# A minibinder against an ArsR family regulator

A lone tryptophan at the end of a β-strand is the most distinctive residue of this site on an ArsR family transcriptional regulator from Micrococcales. Valines and threonines precede it, with arginines and a proline-bearing loop elsewhere on the surface. All structures here are models, and every effect on binding is a prediction drawn from them rather than a measurement.

Target sequence: METPSEAIAALGTFTDRSKRKSSVNFPIEYVKRADGTTPMAGRLFRSNDLRLKLHMTLVMRATKAPHTLPRLTTRYLARLLNVPGDTGPRRLNDAMKWLRKENLIADITLADGKEGTQLLQPDGSGDLWEVKGATRWVGVPLSLWTKGWILQLNGRDLAVLLALLELNGGSKHPQGEMMNGHRKKQYGLADDTWTRATQELEKLGLLRTTTVVWGNEEHELRTRKRYRPVQQKLDDLPDWSVT

Starting binder: MLTLREQNIRELERALEAAGGDPLARKIVTSNLDMIREYPNPTDEEARMAMDEFRKSMAVVDPEGYQ

In silico complex, binder last:
């Protein structure tokens, strides 16, 4: 597949307007729900690659309180997210409608009287995007946008990448953390989703896995993997020939 | 003369030779080699943690070689 140079350039300009320097913070509950209900990232990626990409891109752009954006046309969004063809604006319109229906965004009038978009809490409460307290965030490198990784990853792989970043937050183990079925449920990820996404992320160089074995009492071996996201790989340009 | 990382790579390379045709032992060793090559500047603590877990895994699959 050819490099989407026009979309990458447009993302670069869009990202510069965010005034962010290095990363975008997403609340941990966007990615993981301790009570086992499906987190919003897990809801956004299902059946549609655009919802998660779109929402994350809106969050990236709306840096400062009150976390608003100028009006963005669906043609412009289709260009940013590399959704070519006559159906692109329609698909972005449908994604925007879904975000409004789920109380993730709302239409507003900005201080200058122009139309805009307000980010809302990712829990669907309809509350404004919340100001921070203690550090309870997943940091996503800005290079996800500036290098175009968000265009190359599908929604599944992006959702699992977020889970990997949360899983390894604060980890001191150099090989990364193990995964289990309880934790996958907290991320809203099925076993098949996890398996396919981690295989693709490893192929892309964004993930390394290490095989761990521990003893059995008789004849059973237990084999597991540790999963380490390779965050520095996001600073490289994606290889578009592999997709 | 050798850094701890370089010593660990040598240990993993010797373990790969010793694994012979054992597919599980080879998988443990090669996954650790791949990981350490992608992690060029570990702290000494990180390097020890990785190798401690590697040695425990090898003690399960090759207890005579990893006592």
């Amino acid at each position: 597949m050819e490099t989407p140079s026009e979309a990458i350039a447009a993302l670069g300009t869009f990202t510069d307007r965010s005034k962010r320097k290095s990363s975008v913070n997403f609340p941990i509950e966007y990615v993981k729900r301790a009570d086992g209900t499906t987190p919003m990232a897990g809801r956004l990626f299902r059946s549609n690659d655009l919802r998660l990409k779109l929402h994350m891109t809106l969050v990236m752009r709306a840096t400062k309180a009150p976390h608003t954006l100028p009006r963005l046309t669906t043609r412009y969004l289709a260009r940013l997210l590399n959704v070519p063809g006559d159906t692109g604006p329609r698909r972005l319109n449908d994604a925007m409608k879904w975000l409004r229906k789920e109380n993730l965004i709302a239409d507003i009038t900005l201080a200058d009287g122009k139309e805009g978009t307000q980010l809302l809490q990712p829990d669907g409460s309809g509350d404004l995007w919340e100001v921070k307290g203690a550090t309870r965030w997943v940091g996503v490198p800005l290079s996800l946008w500036t290098k175009g990784w968000i265009l190359q990853l599908n929604g599944r792989d992006l959702a699992v990448l977020l889970a990997l970043l949360e899983l390894n937050g604060g980890s001191k183990h150099p090989q990364g953390e193990m995964m289990n079925g309880h934790r996958k449920k907290q991320y809203g990820l099925a076993d098949d989703t996890w398996t396919r996404a981690t295989q693709e992320l490893e192929k892309l160089g964004l993930l390394r896995t290490t095989t761990v074995v521990w003893g059995n009492e008789e004849h059973e071996l237990r084999t597991r993997k540790r999963y380490r996201p390779v965050q520095q790989k996001l600073d490289d340009l994606p290889d578009w020939s592999v997709t | 003369m050798l850094t701890l990382r370089e010593q660990n790579i040598r240990e993993l390379e010797r373990a790969l030779e010793a694994a012979g045709g054992d597919p599980l032992a080879r998988k443990i060793v090669t996954s650790n080699l791949d990981m350490i090559r992608e992690y060029p500047n570990p702290t000494d603590e990180e390097a020890r943690m990785a190798m401690d877990e590697f040695r425990k895994s090898m003690a399960v699959v090759d207890p005579e070689g990893y006592q």

The 67-residue binder meets the target mainly through helices 2 and 3. Residues numbered above 170 are the target's, and all mutations are in the binder. Each round starts from the template, the best design so far, and is compared with it.

## The proline loop and the valine patch

Round 1 makes Y39->K in the loop between helices 2 and 3, where the tyrosine rests against target P174. The variant is inferior by the score and is dropped. Its complex cannot be modelled with confidence, but a charged lysine is plausibly a poor cover for a nonpolar proline ring.

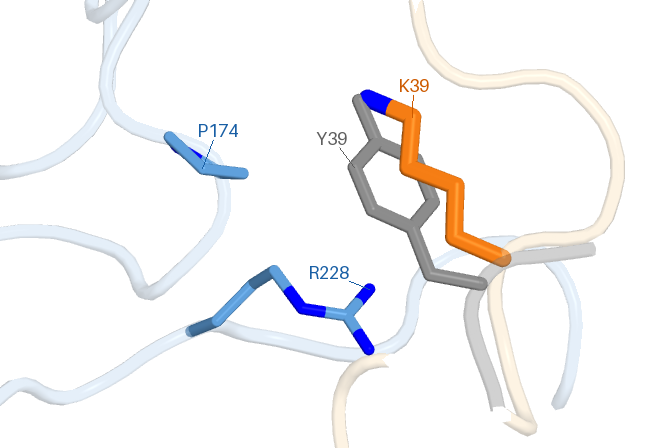
Y39->K near target P174 and R228, with the old side chain gray, the new one orange and target residues blue. Here and below, any dashes link polar atoms that lie close in one sampled model; only those that persist from model to model count as bonds in the text.

Round 2 combines D34->L + V60->L. D34, on helix 2, has no consistent target contact, while V60, on helix 3, lies against V213 and W214. The pair outperforms in silico and becomes the template. L60 keeps both partners and reaches L221, while L34 still has no regular partner. Elsewhere, binder K27 now meets T211, and S57 adds packing against V213. Fuller coverage of the hydrophobic patch is a likely explanation, although neither mutation is tested alone.

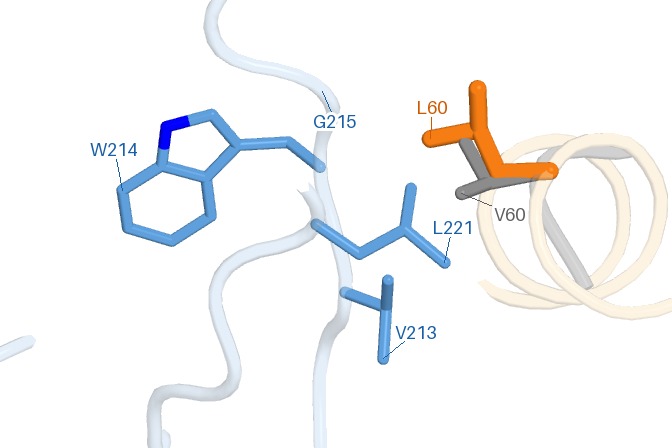
V60->L beside target V213, W214, G215 and L221.

Round 3 tries A50->Y + L60->M on helix 3, where A50 touches Q175 and L60 spans V213, W214 and L221. The result is a predicted loss, so the template stays. Y50 reaches P174 as well as Q175, but M60 retains only V213, and binder L24 and V61 lose their contact with that valine. Thinner packing on the patch may be the cost, though the two mutations cannot be separated.

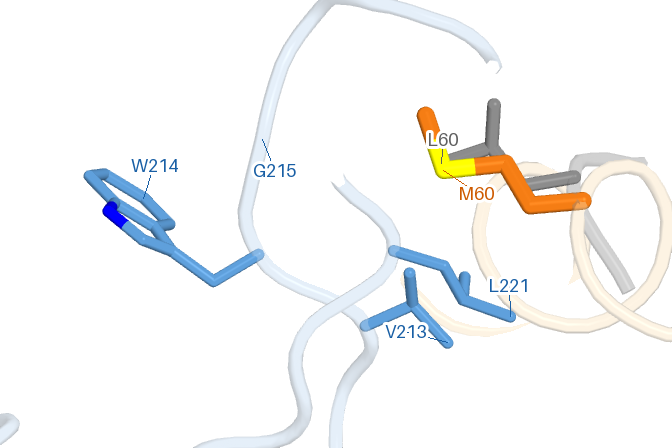
L60->M with target V213, W214, G215 and L221.

## Polar contacts along the strand and loop

Round 4 introduces S57->L on helix 3. The serine sits against V213 and hydrogen-bonds to its backbone. The variant is expected to be a much weaker binder and is discarded. No reliable placement emerges. Leucine cannot supply the hydrogen bond, and its bulk probably does not fit so close to the strand.

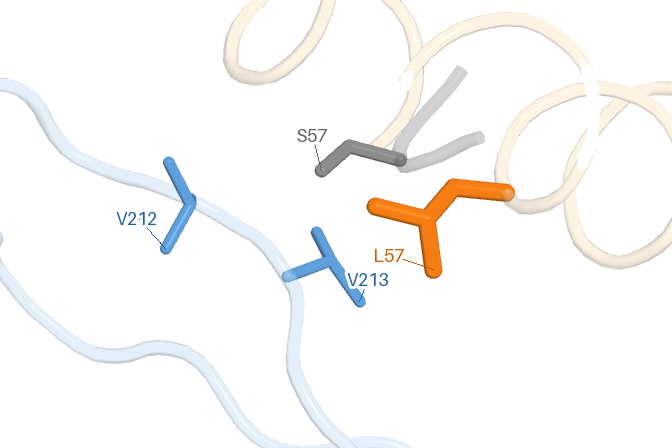
S57->L next to target V212 and V213.

Round 5 makes N32->D on helix 2, where the asparagine hydrogen-bonds to Q175. This is predicted to be severely damaging and is not kept. The models give no dependable complex. Aspartate has nearly the same shape but lacks a side-chain hydrogen-bond donor, and its charge may be costly in a partly enclosed position.

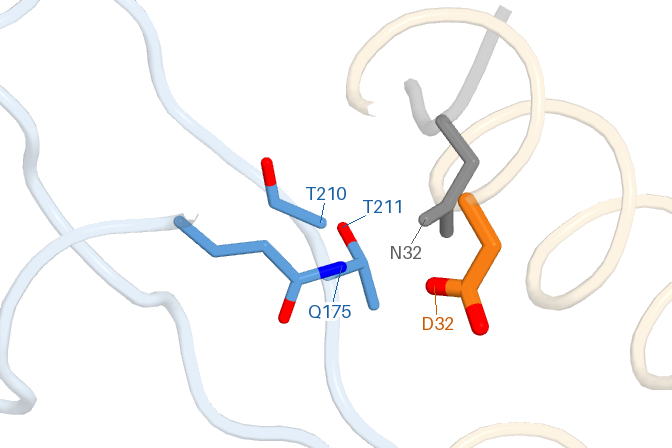
N32->D among target Q175, T210 and T211.

Round 6 tests E38->P at the end of helix 2, where the glutamate lies along R208 and forms a salt bridge with it. The variant underperforms in silico and is set aside. P38 still touches R208, but the salt bridge is gone. Binder M35 gains contacts with R208, T209 and T210, while Y39 leaves P174. The lost charge pairing and proline's constraint on the backbone could both contribute.

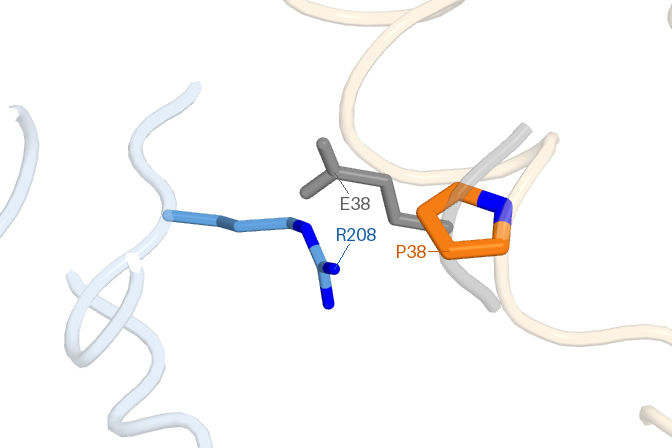
E38->P facing target R208.

Round 7 returns to the asparagine that bonds to Q175, this time with N32->A. The outcome is a predicted loss, and N32 stays. Alanine only grazes T210. The penalty is smaller than with aspartate, which suggests that losing the hydrogen bond has a cost and that a negative charge here adds to it.

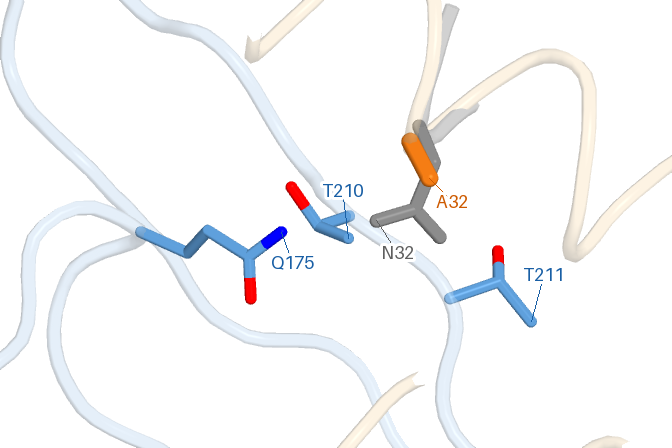
N32->A with target Q175, T210 and T211.

## The R226 pocket and its surroundings

Round 8 pairs E53->Y + L60->M on helix 3. E53 forms a salt bridge with R226, hydrogen-bonds to H173 and lies against V212, while L60 covers V213, W214 and L221. The pair is far inferior by the score and is rejected. The binder's position is too uncertain to read contacts from. Losing the charge pairing is a plausible cause, but this round alone cannot assign it.

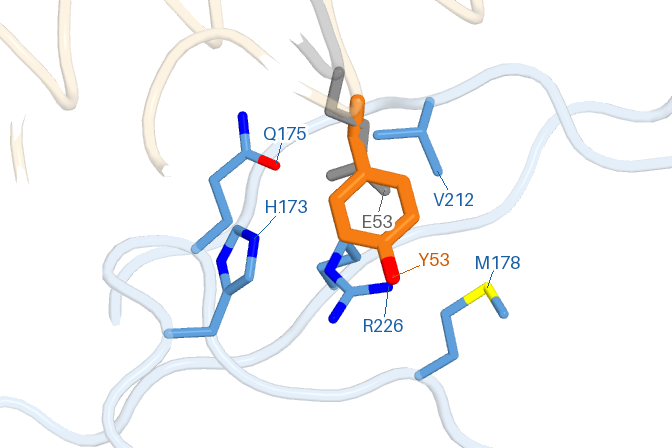
E53->Y amid target H173, Q175, M178, V212 and R226.

Round 9 makes K27->S on helix 2, where the lysine leans on T211. The mutation is predicted to be tolerated, with no clear gain, so K27 remains. Serine hydrogen-bonds to the same threonine, apparently an even trade for the lost packing.

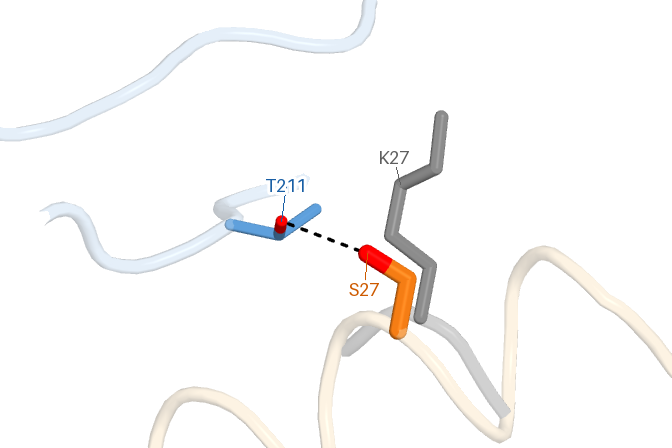
K27->S beside target T211.

Round 10 applies E53->F alone, replacing the glutamate that engages H173, V212 and R226. A large predicted loss follows, and the template is unchanged. The complex has no trustworthy model. Phenylalanine could in principle stack on an arginine, but it offers neither the negative charge nor the hydrogen-bond acceptors that this pocket seems to need.

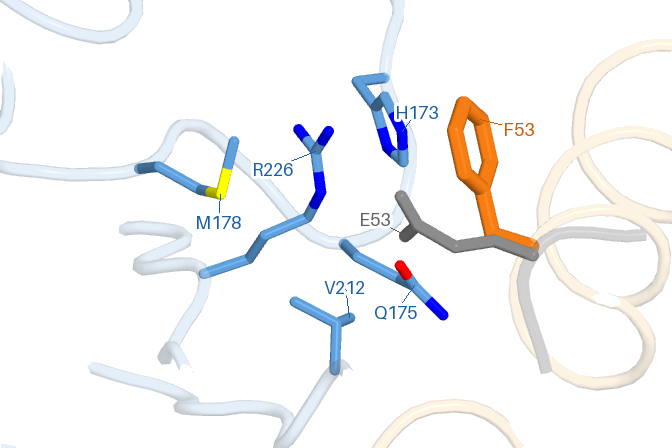
E53->F with target H173, Q175, M178, V212 and R226.

Round 11 tests E53->Y by itself, again replacing the partner of H173, V212 and R226. It underperforms heavily in silico and is dropped. The binder's placement is again uncertain. A hydroxyl on the ring evidently does not stand in for a carboxylate, and the tyrosine is enough to produce a loss like that of round 8 without L60->M.

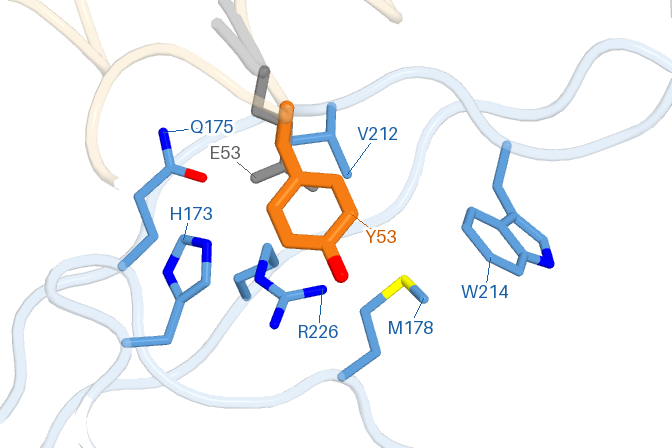
E53->Y surrounded by target H173, Q175, M178, V212, W214 and R226.

Round 12 makes A50->I, about one helical turn away, where the alanine touches only Q175. The variant is expected to be a stronger binder and becomes the template. I50 contacts both P174 and Q175, and binder M35 now also meets R208. The branched side chain probably fills space that alanine leaves open against the loop. Tyrosine reaches the same residues in round 3, but its pairing with L60->M prevents a direct comparison.

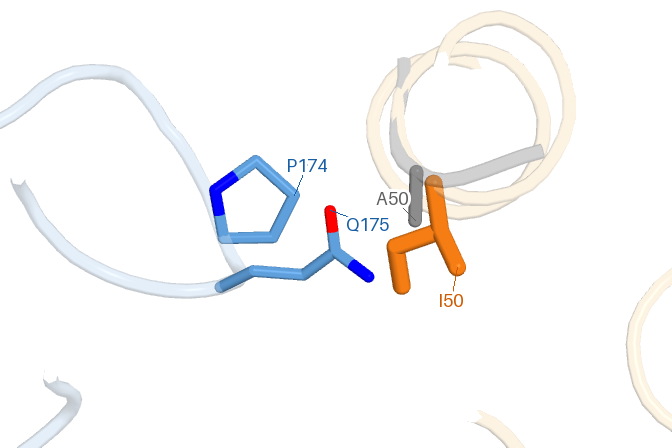
A50->I against target P174 and Q175.

Round 13 repeats E53->Y on the I50 template, where the glutamate still contacts H173, V212 and R226. The mutation is predicted to be highly damaging and is not retained. This time the model can be read: Y53 lies against H173 and Q175 and no longer engages V212 or R226. Binder M35 and I50 lose Q175, and M49 loses H173. The ring appears both to give up the salt bridge and to push its neighbors off the loop.

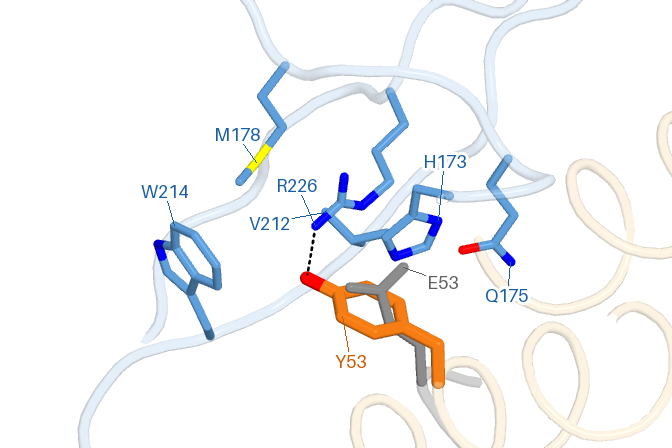
E53->Y in the I50 template, with target H173, Q175, M178, V212, W214 and R226.

## The edge by R208 and R228

Round 14 introduces M35->G on helix 2, where the methionine lies against Q175 and R208. The variant is superior by the score and is carried forward as the template. The side-chain contacts vanish, and the backbone of G35 hydrogen-bonds to R228. In this template E38 also forms salt bridges with both R208 and R228. Glycine usually destabilizes a helix, but here removing the side chain may give R228 room to approach.

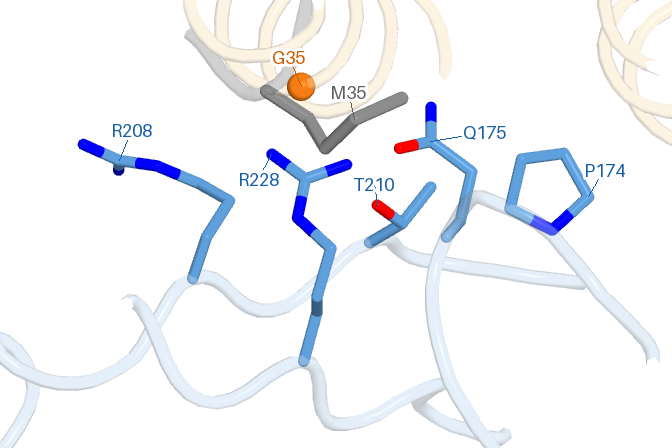
M35->G near target P174, Q175, R208, T210 and R228.

Round 15 tries E38->D, shortening the acid that pairs with R208 and R228. The predicted effect is neutral, and E38 stays. D38 keeps the salt bridge to R208 and makes backbone hydrogen bonds with R228 and Q232. Together with the proline result, this suggests that an acid suits the position and that its exact length matters little.

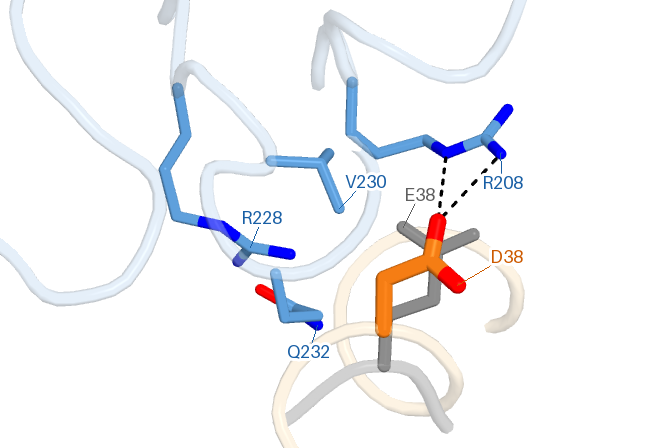
D38 replacing E38 by target R208, R228, V230 and Q232.

Round 16 makes Y39->M, replacing the ring that rests on P174. The variant is level with the template in silico, so Y39 is kept. Methionine covers the same proline. Given the lysine result on the starting design, this position seems to favor an uncharged, largely hydrophobic side chain without requiring an aromatic one.

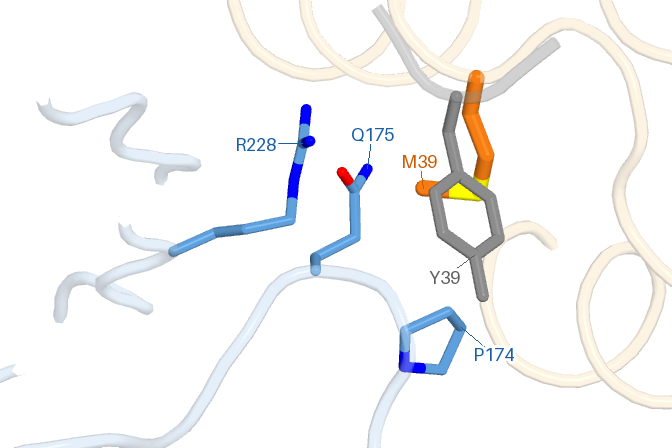
Y39->M with target P174, Q175 and R228.

## The resulting complex

The best design is the template from round 14, carrying D34->L + M35->G + A50->I + V60->L. It is far superior to the starting binder by the score, and its interface is modelled with confidence. In this model L34 also contacts R208.

Final binder: MLTLREQNIRELERALEAAGGDPLARKIVTSNLLGIREYPNPTDEEARMIMDEFRKSMALVDPEGYQ

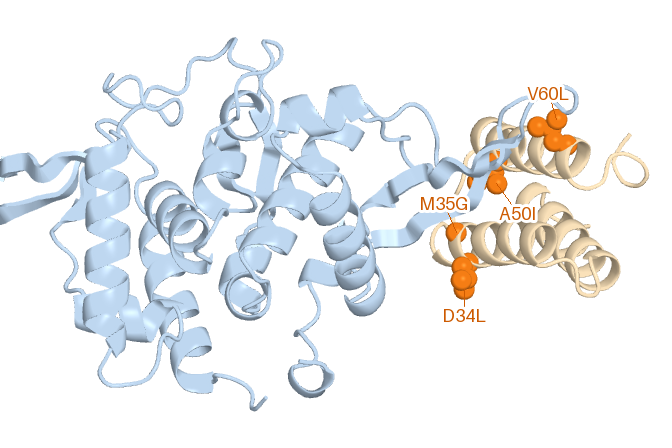
The whole final complex, with the target pale blue, the binder pale orange and the side chains that differ from the start as orange spheres.

## What the target wants

The predictions favor keeping glutamate at binder position 53, facing R226 and H173, and serine at 57, bonded to the backbone of V213. Aromatics at 53 and leucine at 57 bring large predicted losses. Asparagine is preferred at 32 over alanine and especially aspartate, although its bond to Q175 does not appear in the final model.

Around these polar residues, the models favor hydrophobic cover. Binder L24, I28, L60 and V61 gather on V213, with L60 extending to W214 and L221, though the evidence for leucine at 60 comes only from paired mutations. Target P174 suits isoleucine at binder position 50 and tyrosine or methionine at 39, where lysine is best avoided.

Toward R208 and R228, the predictions favor glycine over methionine at 35, and either acid at 38 rather than proline. Position 27, beside T211, accepts lysine or serine about equally.